Nanobody design against HypA

The target was the hydrogenase maturation factor HypA from the Terrabacteria group.

Target sequence: MHELAITEDILTAALDAARRAGARAIRRLHLMLSSASHIEPETVRLHFTLISRGTPAEGAELVFNTRAVEQVCRHCGRVFTATSDLTCPACGAPALPEPADHEMTLEDIDVDVPAERS

Starting nanobody, numbered sequentially along the chain: EVQLVESGGGLVQAGGSLRLSCAASGFTISNSNAYWYRQAPGKEREWVAAIDPSGSTEYADSVKGRFTISRDNSKNTVYLQMNSLKPEDTAVYYCNVLYEDEDGRYKRYWGQGTQVTVSS

A model of the two together, with the target as the first chain:
């Protein structure tokens, strides 16, 4: 399951970022999802819930934002936004797939930090 | 350094049982989340079972009631007891651990995998 590996990488990155920020909890992850990706957000949400238990990321909300991936068709020259269908909308020629490590990335996290003295 | 070594795989007839072991070195598993995954030929890796530091467990629907994940902290080992095995359980089984090191960093490690083959 492609979503499993990516979700695990996202969790690790979020935990690392929270540690660097001195945060005690992560409230939200902002995820950038490639328009050319086959990744299903709901599958990612379910897996994240399971693997984040017992970590500072438990209960965090996942927010998905789509990144438009533009390509030039190698067959007809049309500039188009690639989708998970991976075909040129003008001529049907194959489009280039998104590299696995670019399909979904962690853009940012919203964290809880310890309250000041009070 | 962290190392995970799976063992206990093999060939078994349908309806049989196997117990997989995942021995950890370089850290103590009691503070870790541990997972079992599997990958059948030509398929993507899938999650099978999880156990958290409190001992709470979760299972994929396809194995619920047949598989049991457990941890023995005295042996620094995670187990997967697999009962009522089916041919569709045939896969390489991987142990995965998410642990927090002494600097507060979370790190994820995979084992090398152990083959389970269930013949009909």
């Amino acid at each position: 399951m492609h979503e499993l590996a990516i979700t695990e990488d996202i969790l690790t990155a979020a935990l690392d970022a929270a540690r660097r920020a001195g945060a005690r909890a992560i409230r939200r992850l902002h995820l950038m999802l490639s328009s050319a990706s086959h990744i299903e957000p709901e599958t990612v949400r379910l897996h994240f819930t399971l693997i984040s238990r017992g970590t500072p990321a438990e209960g965090a909300e996942l927010v998905f934002n789509t990144r438009a991936v533009e390509q030039v068709c190698r067959h007809c020259g049309r500039v188009f936004t690639a989708t998970s269908d991976l075909t040129c909308p003008a001529c049907g020629a194959p489009a280039l797939p998104e590299p696995a490590d670019h399909e979904m990335t962690l853009e940012d996290i919203d964290v809880d930090v310890p309250a000041e003295r009070s | 350094e962290v190392q995970l070594v799976e063992s206990g795989g093999g060939l078994v007839q349908a309806g049989g049982s196997l117990r997989l072991s995942c021995a950890a070195s370089g850290f103590t598993i009691s503070n870790s989340n541990a997972y079992w995954y599997r990958q059948a030929p030509g398929k993507e890796r899938e999650w099978v079972a999880a156990i958290d530091p409190s001992g709470s467990t979760e299972y994929a629907d396809s194995v619920k009631g047949r598989f049991t994940i457990s941890r023995d902290n005295s042996k620094n080992t995670v187990y997967l007891q697999m009962n009522s095995l089916k041919p569709e359980d045939t896969a390489v089984y991987y142990c995965n651990v998410l642990y927090e090191d002494e600097d507060g960093r979370y790190k994820r490690y995979w084992g090398q995998g152990t083959q389970v083959t269930v013949s009909s």

All structures and binding outcomes described here were computed, and none was measured.

Trial 1 made the replacement G104E in CDR3 of the starting design, the first parent. For this variant, predicted binding to the target deteriorated. G104 had only grazed target R19, and although glutamate might have paired with that arginine, the variant could not be placed reliably on the target. The loop may have needed the flexibility of glycine. The parent was kept.

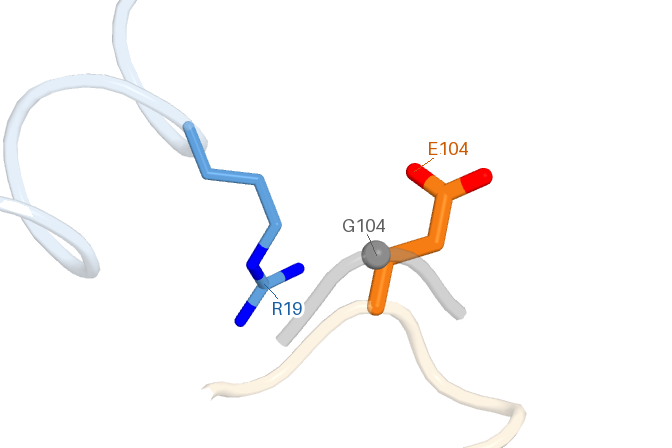
G104E beside target R19, with the old side chain in gray, the new one in orange and target residues in blue. In every panel, a dashed line is a polar contact in that particular model; the description keeps to bonds found in a majority of the models.

Trial 2 tested Y106W, also in CDR3. As a result, predicted affinity was lost, and the replacement was dropped. Y106 had packed against target L15, T55 and P56, a largely nonpolar patch that would ordinarily suit an aromatic ring. The tryptophan variant had no dependable pose, so there were no new contacts to explain the loss.

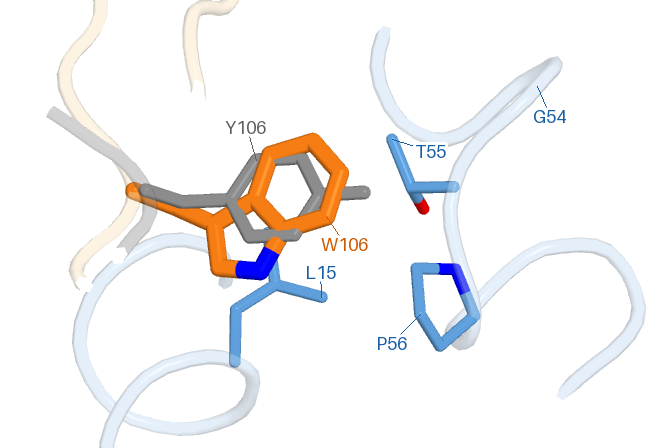
Y106W with target L15, G54, T55 and P56.

Trial 3 tested Y106F. Carrying it, the binder formed a modelled interaction that roughly matched that of the parent, which stayed in place. Phenylalanine still lay against target L15 and P56 but no longer packed on T55. The ring therefore seemed to matter more than the tyrosine hydroxyl.

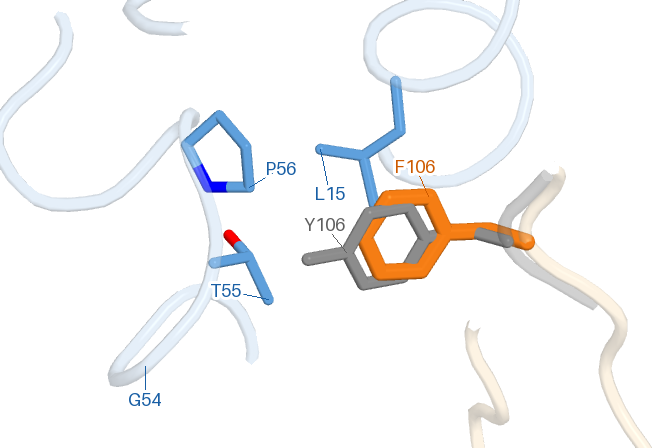
Y106F with target L15, G54, T55 and P56.

Trial 4 combined Y35H in CDR1 with R108D in CDR3. Against the parent, the variant lost on predicted affinity and was discarded. Y35 had packed on target I51 and hydrogen-bonded to its backbone, while R108 had rested on target E8 and formed salt bridges with E8 and D9. The variant's pose was uncertain. Aspartate could have been repelled by those acids and histidine could have covered I51 less well, but the effects could not be separated.

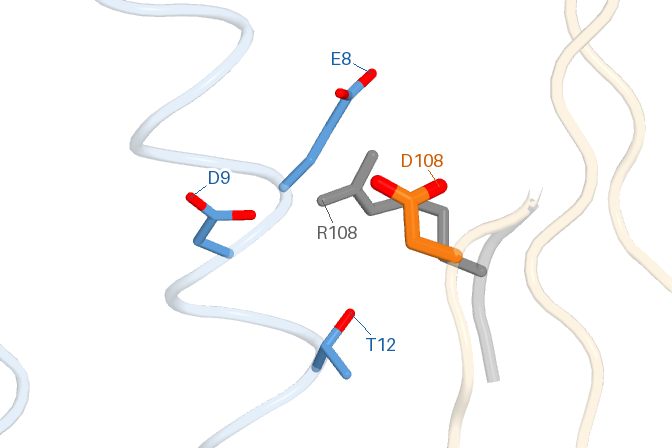
R108D, with the variant overlaid on the parent's pose, near target E8, D9 and T12.

Trial 5 made the CDR2 replacement D52W. Carrying it, the binder was improved in predicted binding relative to the parent. D52 had formed a salt bridge with target R53. Tryptophan instead packed against target L50 and R53 and hydrogen-bonded to the R53 backbone. Elsewhere, binder Y35 gained packing on L50 but lost its hydrogen bond to the target I51 backbone, and binder Y37 lost its bond to target E8. A broad ring covering leucine and arginine was apparently worth more than the polar contacts given up. The D52W variant became the parent.

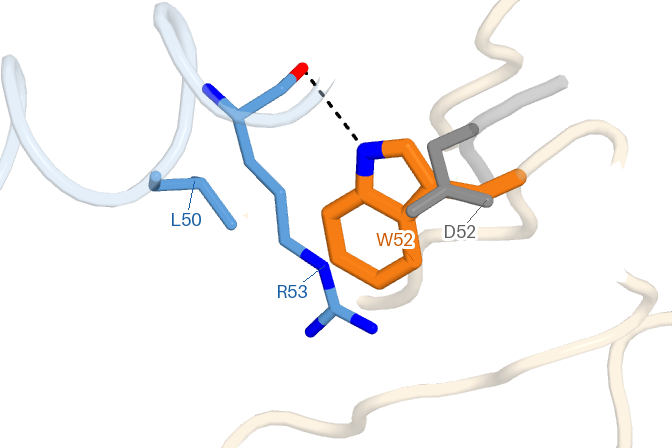
D52W with target L50 and R53.

Trial 6 tested W52I. With it in place, the target was predicted to be engaged far worse than by the parent, and W52 was retained. No reliable pose emerged. Isoleucine is hydrophobic but has neither a flat ring to lay against target L50 and R53 nor a side-chain donor for a hydrogen bond, which suggested that nonpolar character alone was insufficient here.

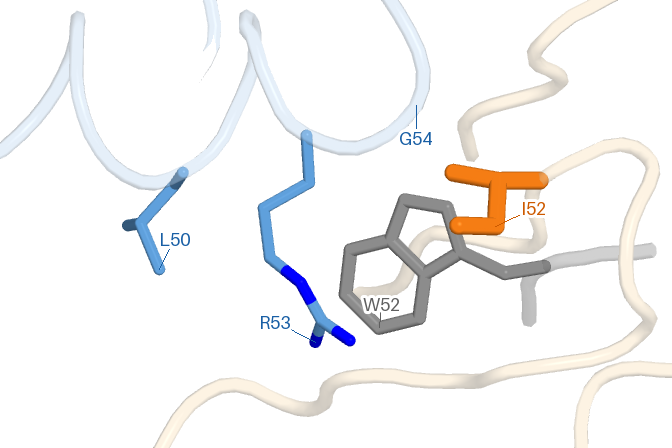
W52I with target L50, R53 and G54.

Trial 7 made the CDR3 replacement R105Q. For this variant, predicted binding remained about the same. R105 had packed against target R19, bringing like charges close together. Glutamine kept the packing and removed the charge, with no evident benefit, perhaps because water already screened the repulsion. The parent was unchanged.

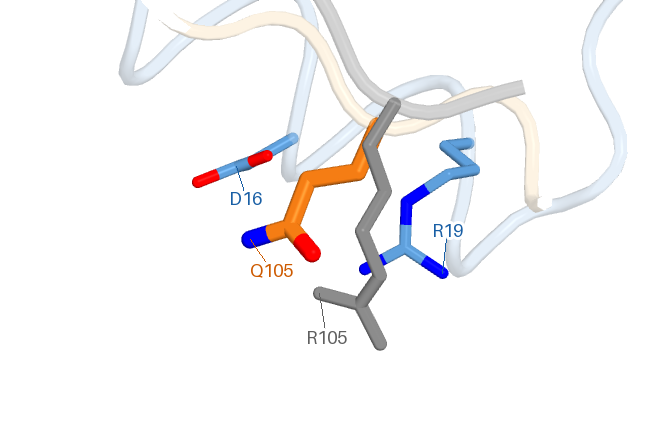
R105Q with target D16 and R19.

Trial 8 combined W52Y and Y106M. As a result, a large amount of predicted affinity was lost, and neither replacement was kept. W52 had covered target L50 and R53, and Y106 had covered target L15, T55 and P56, whereas the variant found no trustworthy pose. A smaller ring at one site and a flexible chain at the other may both have packed less well, though either could have caused most of the loss.

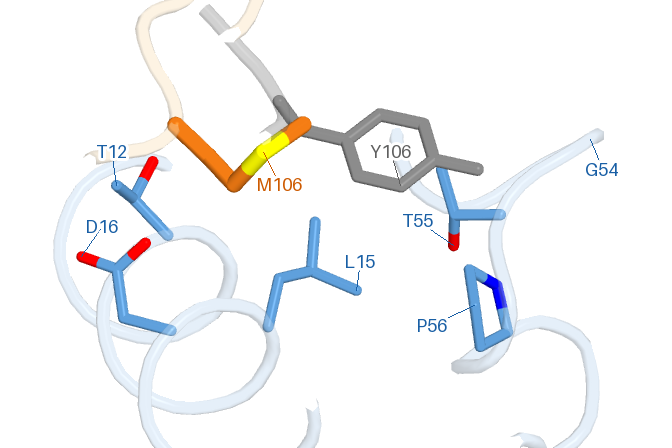
Y106M with target T12, L15, D16, G54, T55 and P56.

Trial 9 paired Y35H with S56Q in CDR2. Carrying both, the binder formed a modelled interaction weaker than that of the parent, and the pair was dropped. Y35 had packed on target L50, but the smaller, more polar histidine only brushed L50 and I51. Glutamine at 56 made the same faint contact with target R53 as serine had. Reduced packing at 35 was the more visible explanation, although Y35H was not tested alone.

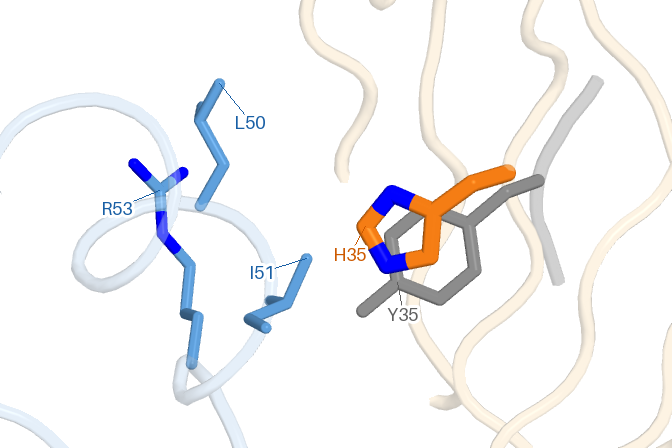
Y35H with target L50, I51 and R53.

Trial 10 tested E58L in CDR2. Against the parent, the variant approximately tied on predicted affinity and was not adopted. The salt bridge from E58 to target R53 disappeared, and leucine made only a glancing contact with target L50. That charge pair thus appeared dispensable, possibly because binder W52 already held R53.

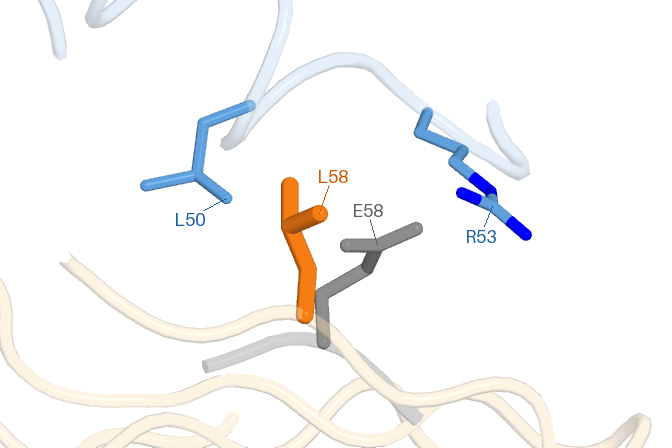
E58L with target L50 and R53.

Trial 11 made the CDR1 replacement N33E. Carrying it, the binder was severely impaired in predicted binding, so the parent was kept. N33 had hydrogen-bonded to the backbone of target R53, and the variant had no well-defined pose. Glutamate is longer than asparagine and cannot donate a side-chain hydrogen bond, so it may have put a charge against backbone that needed a neutral partner. The nearby arginine side chain evidently did not compensate.

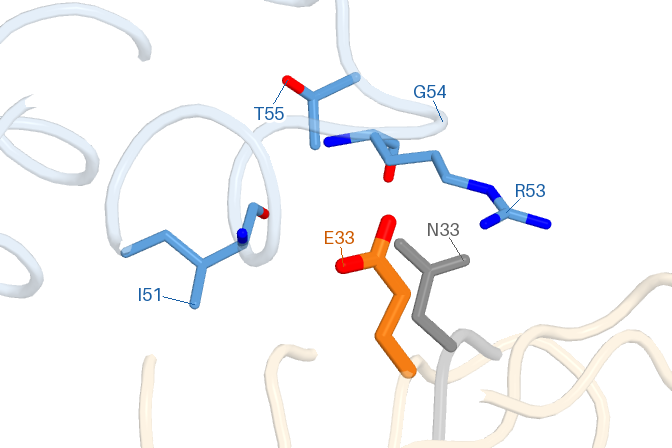
N33E with target I51, R53, G54 and T55.

Trial 12 tested A34T, the next position in CDR1. With it in place, the target was predicted to be engaged about as well as by the parent. Neither alanine nor threonine touched the target consistently. Binder R108 regained a salt bridge with target E8 that was missing in the parent, but no overall advantage followed, and the replacement was left out.

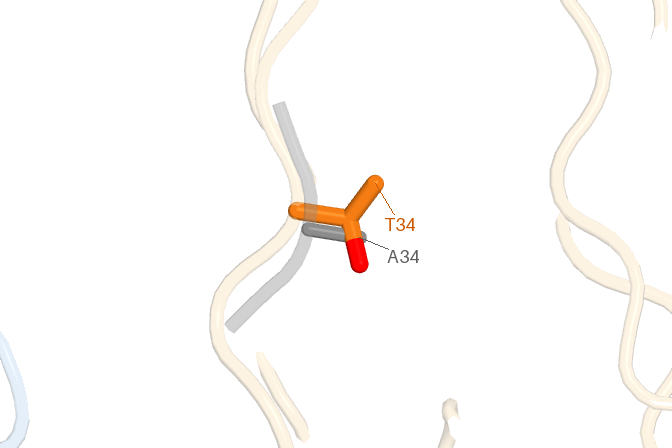
A34T, with no target residue near enough to be drawn.

Trial 13 tested Y106E. For this variant, predicted binding deteriorated sharply, and the parent stood. The tyrosine ring that had lain on target L15, T55 and P56 was gone, and the binder could not be positioned with confidence. A carboxylate probably suited this patch poorly, since it offered little nonpolar surface and would have had to shed water without a positive partner.

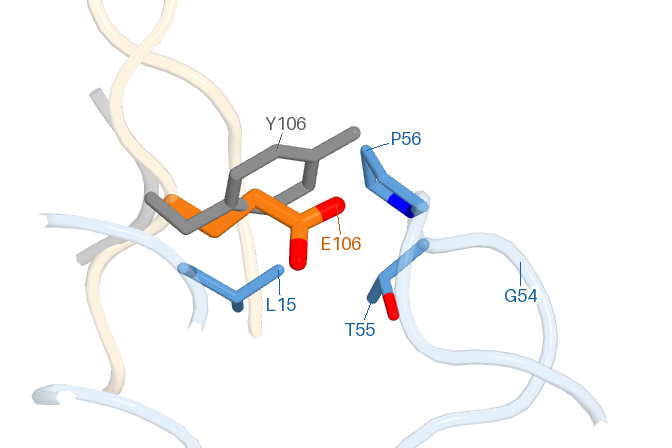
Y106E, with the variant overlaid on the parent's pose, near target L15, G54, T55 and P56.

Trial 14 tested Y106W again, now in the parent carrying D52W. As a result, predicted affinity was gained. W106 packed on target L15, T55 and P56 as tyrosine had, presumably covering them more fully, and binder R108 formed a salt bridge with target E8. That bridge had also appeared in trial 12 without benefit, so the larger ring was the likelier cause. The same replacement had lowered predicted affinity in trial 2, and the backgrounds differed only at position 52. W52 may have steadied the binding mode enough for W106 to help, although the contacts did not establish this. D52W/Y106W became the parent.

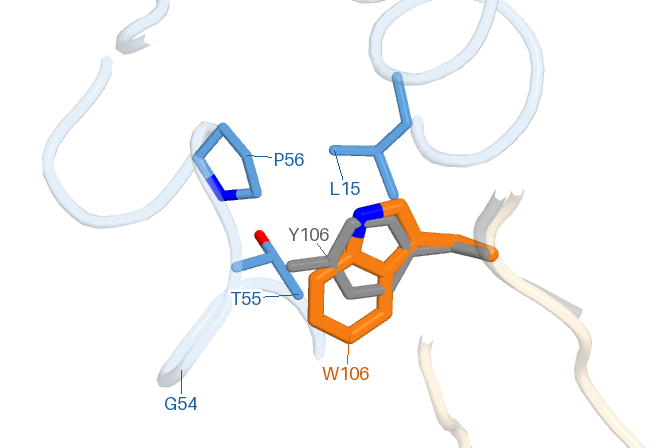
Y106W with target L15, G54, T55 and P56.

Trial 15 combined the CDR3 replacements N96R and R108K. Carrying them, the binder formed a modelled interaction weaker than that of the parent. N96 had scarcely reached target E8, and arginine now made a salt bridge to it. R108 had packed on and ion-paired with E8, while lysine packed on target E8 and T12, hydrogen-bonded to the E8 backbone and paired with target D9. Binder framework residue W110, however, lost its packing on E8. The new polar contacts may not have repaid that loss and the cost of taking charged groups out of water. Neither replacement was carried forward.

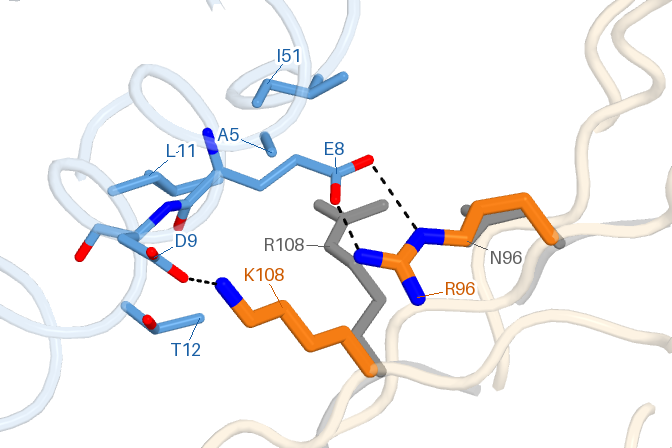
N96R/R108K with target A5, E8, D9, L11, T12 and I51.

Trial 16 combined E58W with L98M in CDR3. Against the parent, the variant lost heavily on predicted affinity and was discarded. E58 had paired with target R53, and L98 had lightly touched target L11, I51 and T55. The variant gave no credible pose. Since E58L had been tolerated earlier, the missing salt bridge was an unlikely sole cause. Crowding by tryptophan or a poor fit of methionine could each have contributed.

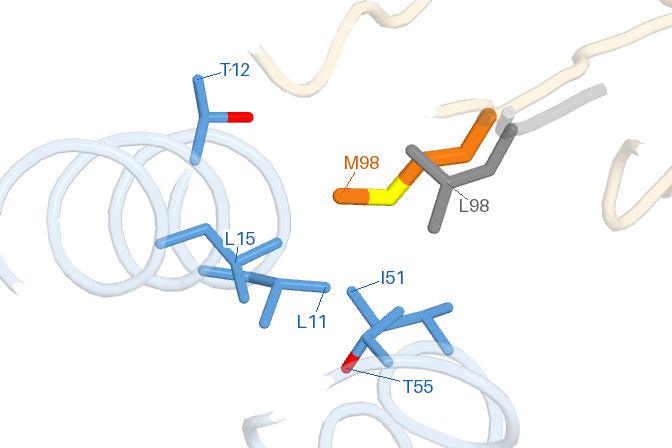
L98M with target L11, T12, L15, I51 and T55.

Trial 17 combined L98I and G104N. Carrying both, the binder was impaired in predicted binding, and the parent was retained. Isoleucine kept leucine's faint contacts with target L11 and I51 but not with T55. Asparagine grazed target R19, as glycine had, and also R24. Binder R108 gained a salt bridge with target D9 and a hydrogen bond to T12, while binder W110 lost its packing on target L4. As in trial 15, added polar contacts accompanied reduced W110 packing, but the loss could not be assigned to either replacement.

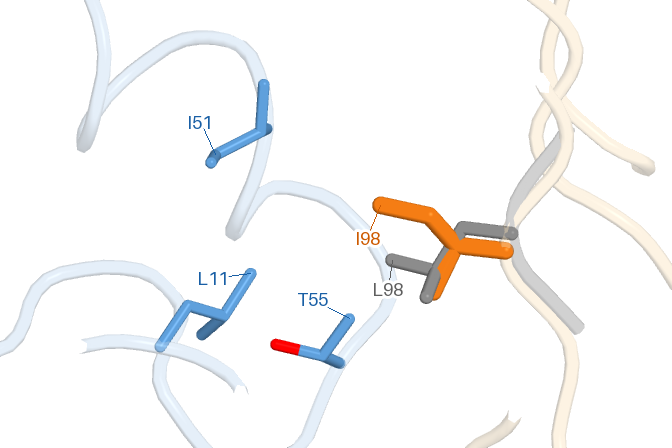
L98I with target L11, I51 and T55.

Trial 18 combined P53S in CDR2 with R108F. With both in place, the target was predicted to be engaged better than by the parent. Binder position 53 made no steady contact as either proline or serine. Phenylalanine at 108 gave up the salt bridge with target E8 but kept the packing on it and extended this to target L11, T12 and I51. Binder Y35 also gained packing on I51. The ring seemed to exploit a nonpolar surface beside the acids that arginine had left unused, although an indirect effect of P53S could not be excluded. Both replacements were kept.

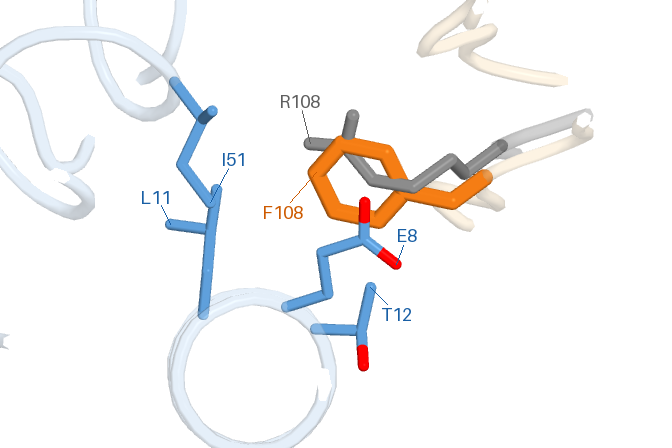
R108F with target E8, L11, T12 and I51.

The best design overall was D52W/P53S/Y106W/R108F. It had a confidently modelled interface and was predicted to bind far better than the starting nanobody.

Final sequence: EVQLVESGGGLVQAGGSLRLSCAASGFTISNSNAYWYRQAPGKEREWVAAIWSSGSTEYADSVKGRFTISRDNSKNTVYLQMNSLKPEDTAVYYCNVLYEDEDGRWKFYWGQGTQVTVSS

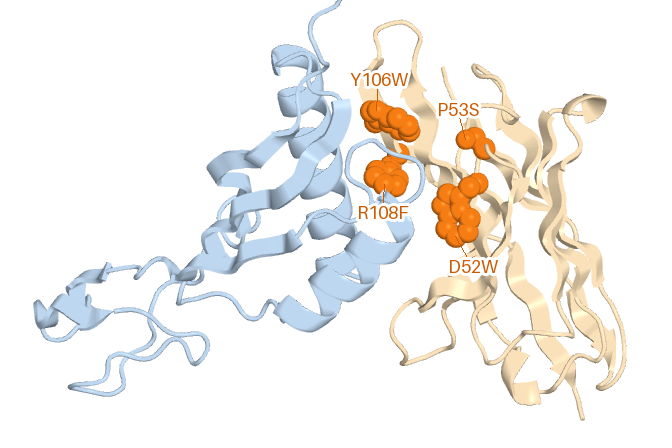
The final complex, with the target in pale blue, the binder in pale orange and side chains that differ from the start as orange spheres.

For this target, the predictions favored aromatic packing at binder positions 52, 106 and 108. Position 52 did best as tryptophan, covering target L50 and R53 and bonding to the R53 backbone. Position 106 favored a ring over target L15, T55 and P56, with tryptophan preferred once W52 was present. Phenylalanine at 108, tested only alongside P53S, spanned target E8, L11, T12 and I51. Binder N33 supplied a neutral hydrogen bond to the R53 backbone, and binder Y35 covered L50 and I51. The binder's framework completed the interface, with Y37 on target L4, R45 on M1, W47 on L50, and W110 on L4 and E8.

The predictions argued against glutamate at binder positions 33, 104 and 106 and against isoleucine at 52. Variants that included histidine at 35, a replacement of L98 or weakened W110 packing also fared worse, though always with more than one position changed. Positions 34, 58 and 105 tolerated the single replacements tried. Despite the charged residues on this face of HypA, the predictions favored covering its nonpolar surface and preserving hydrogen bonds to the R53 backbone over adding salt bridges.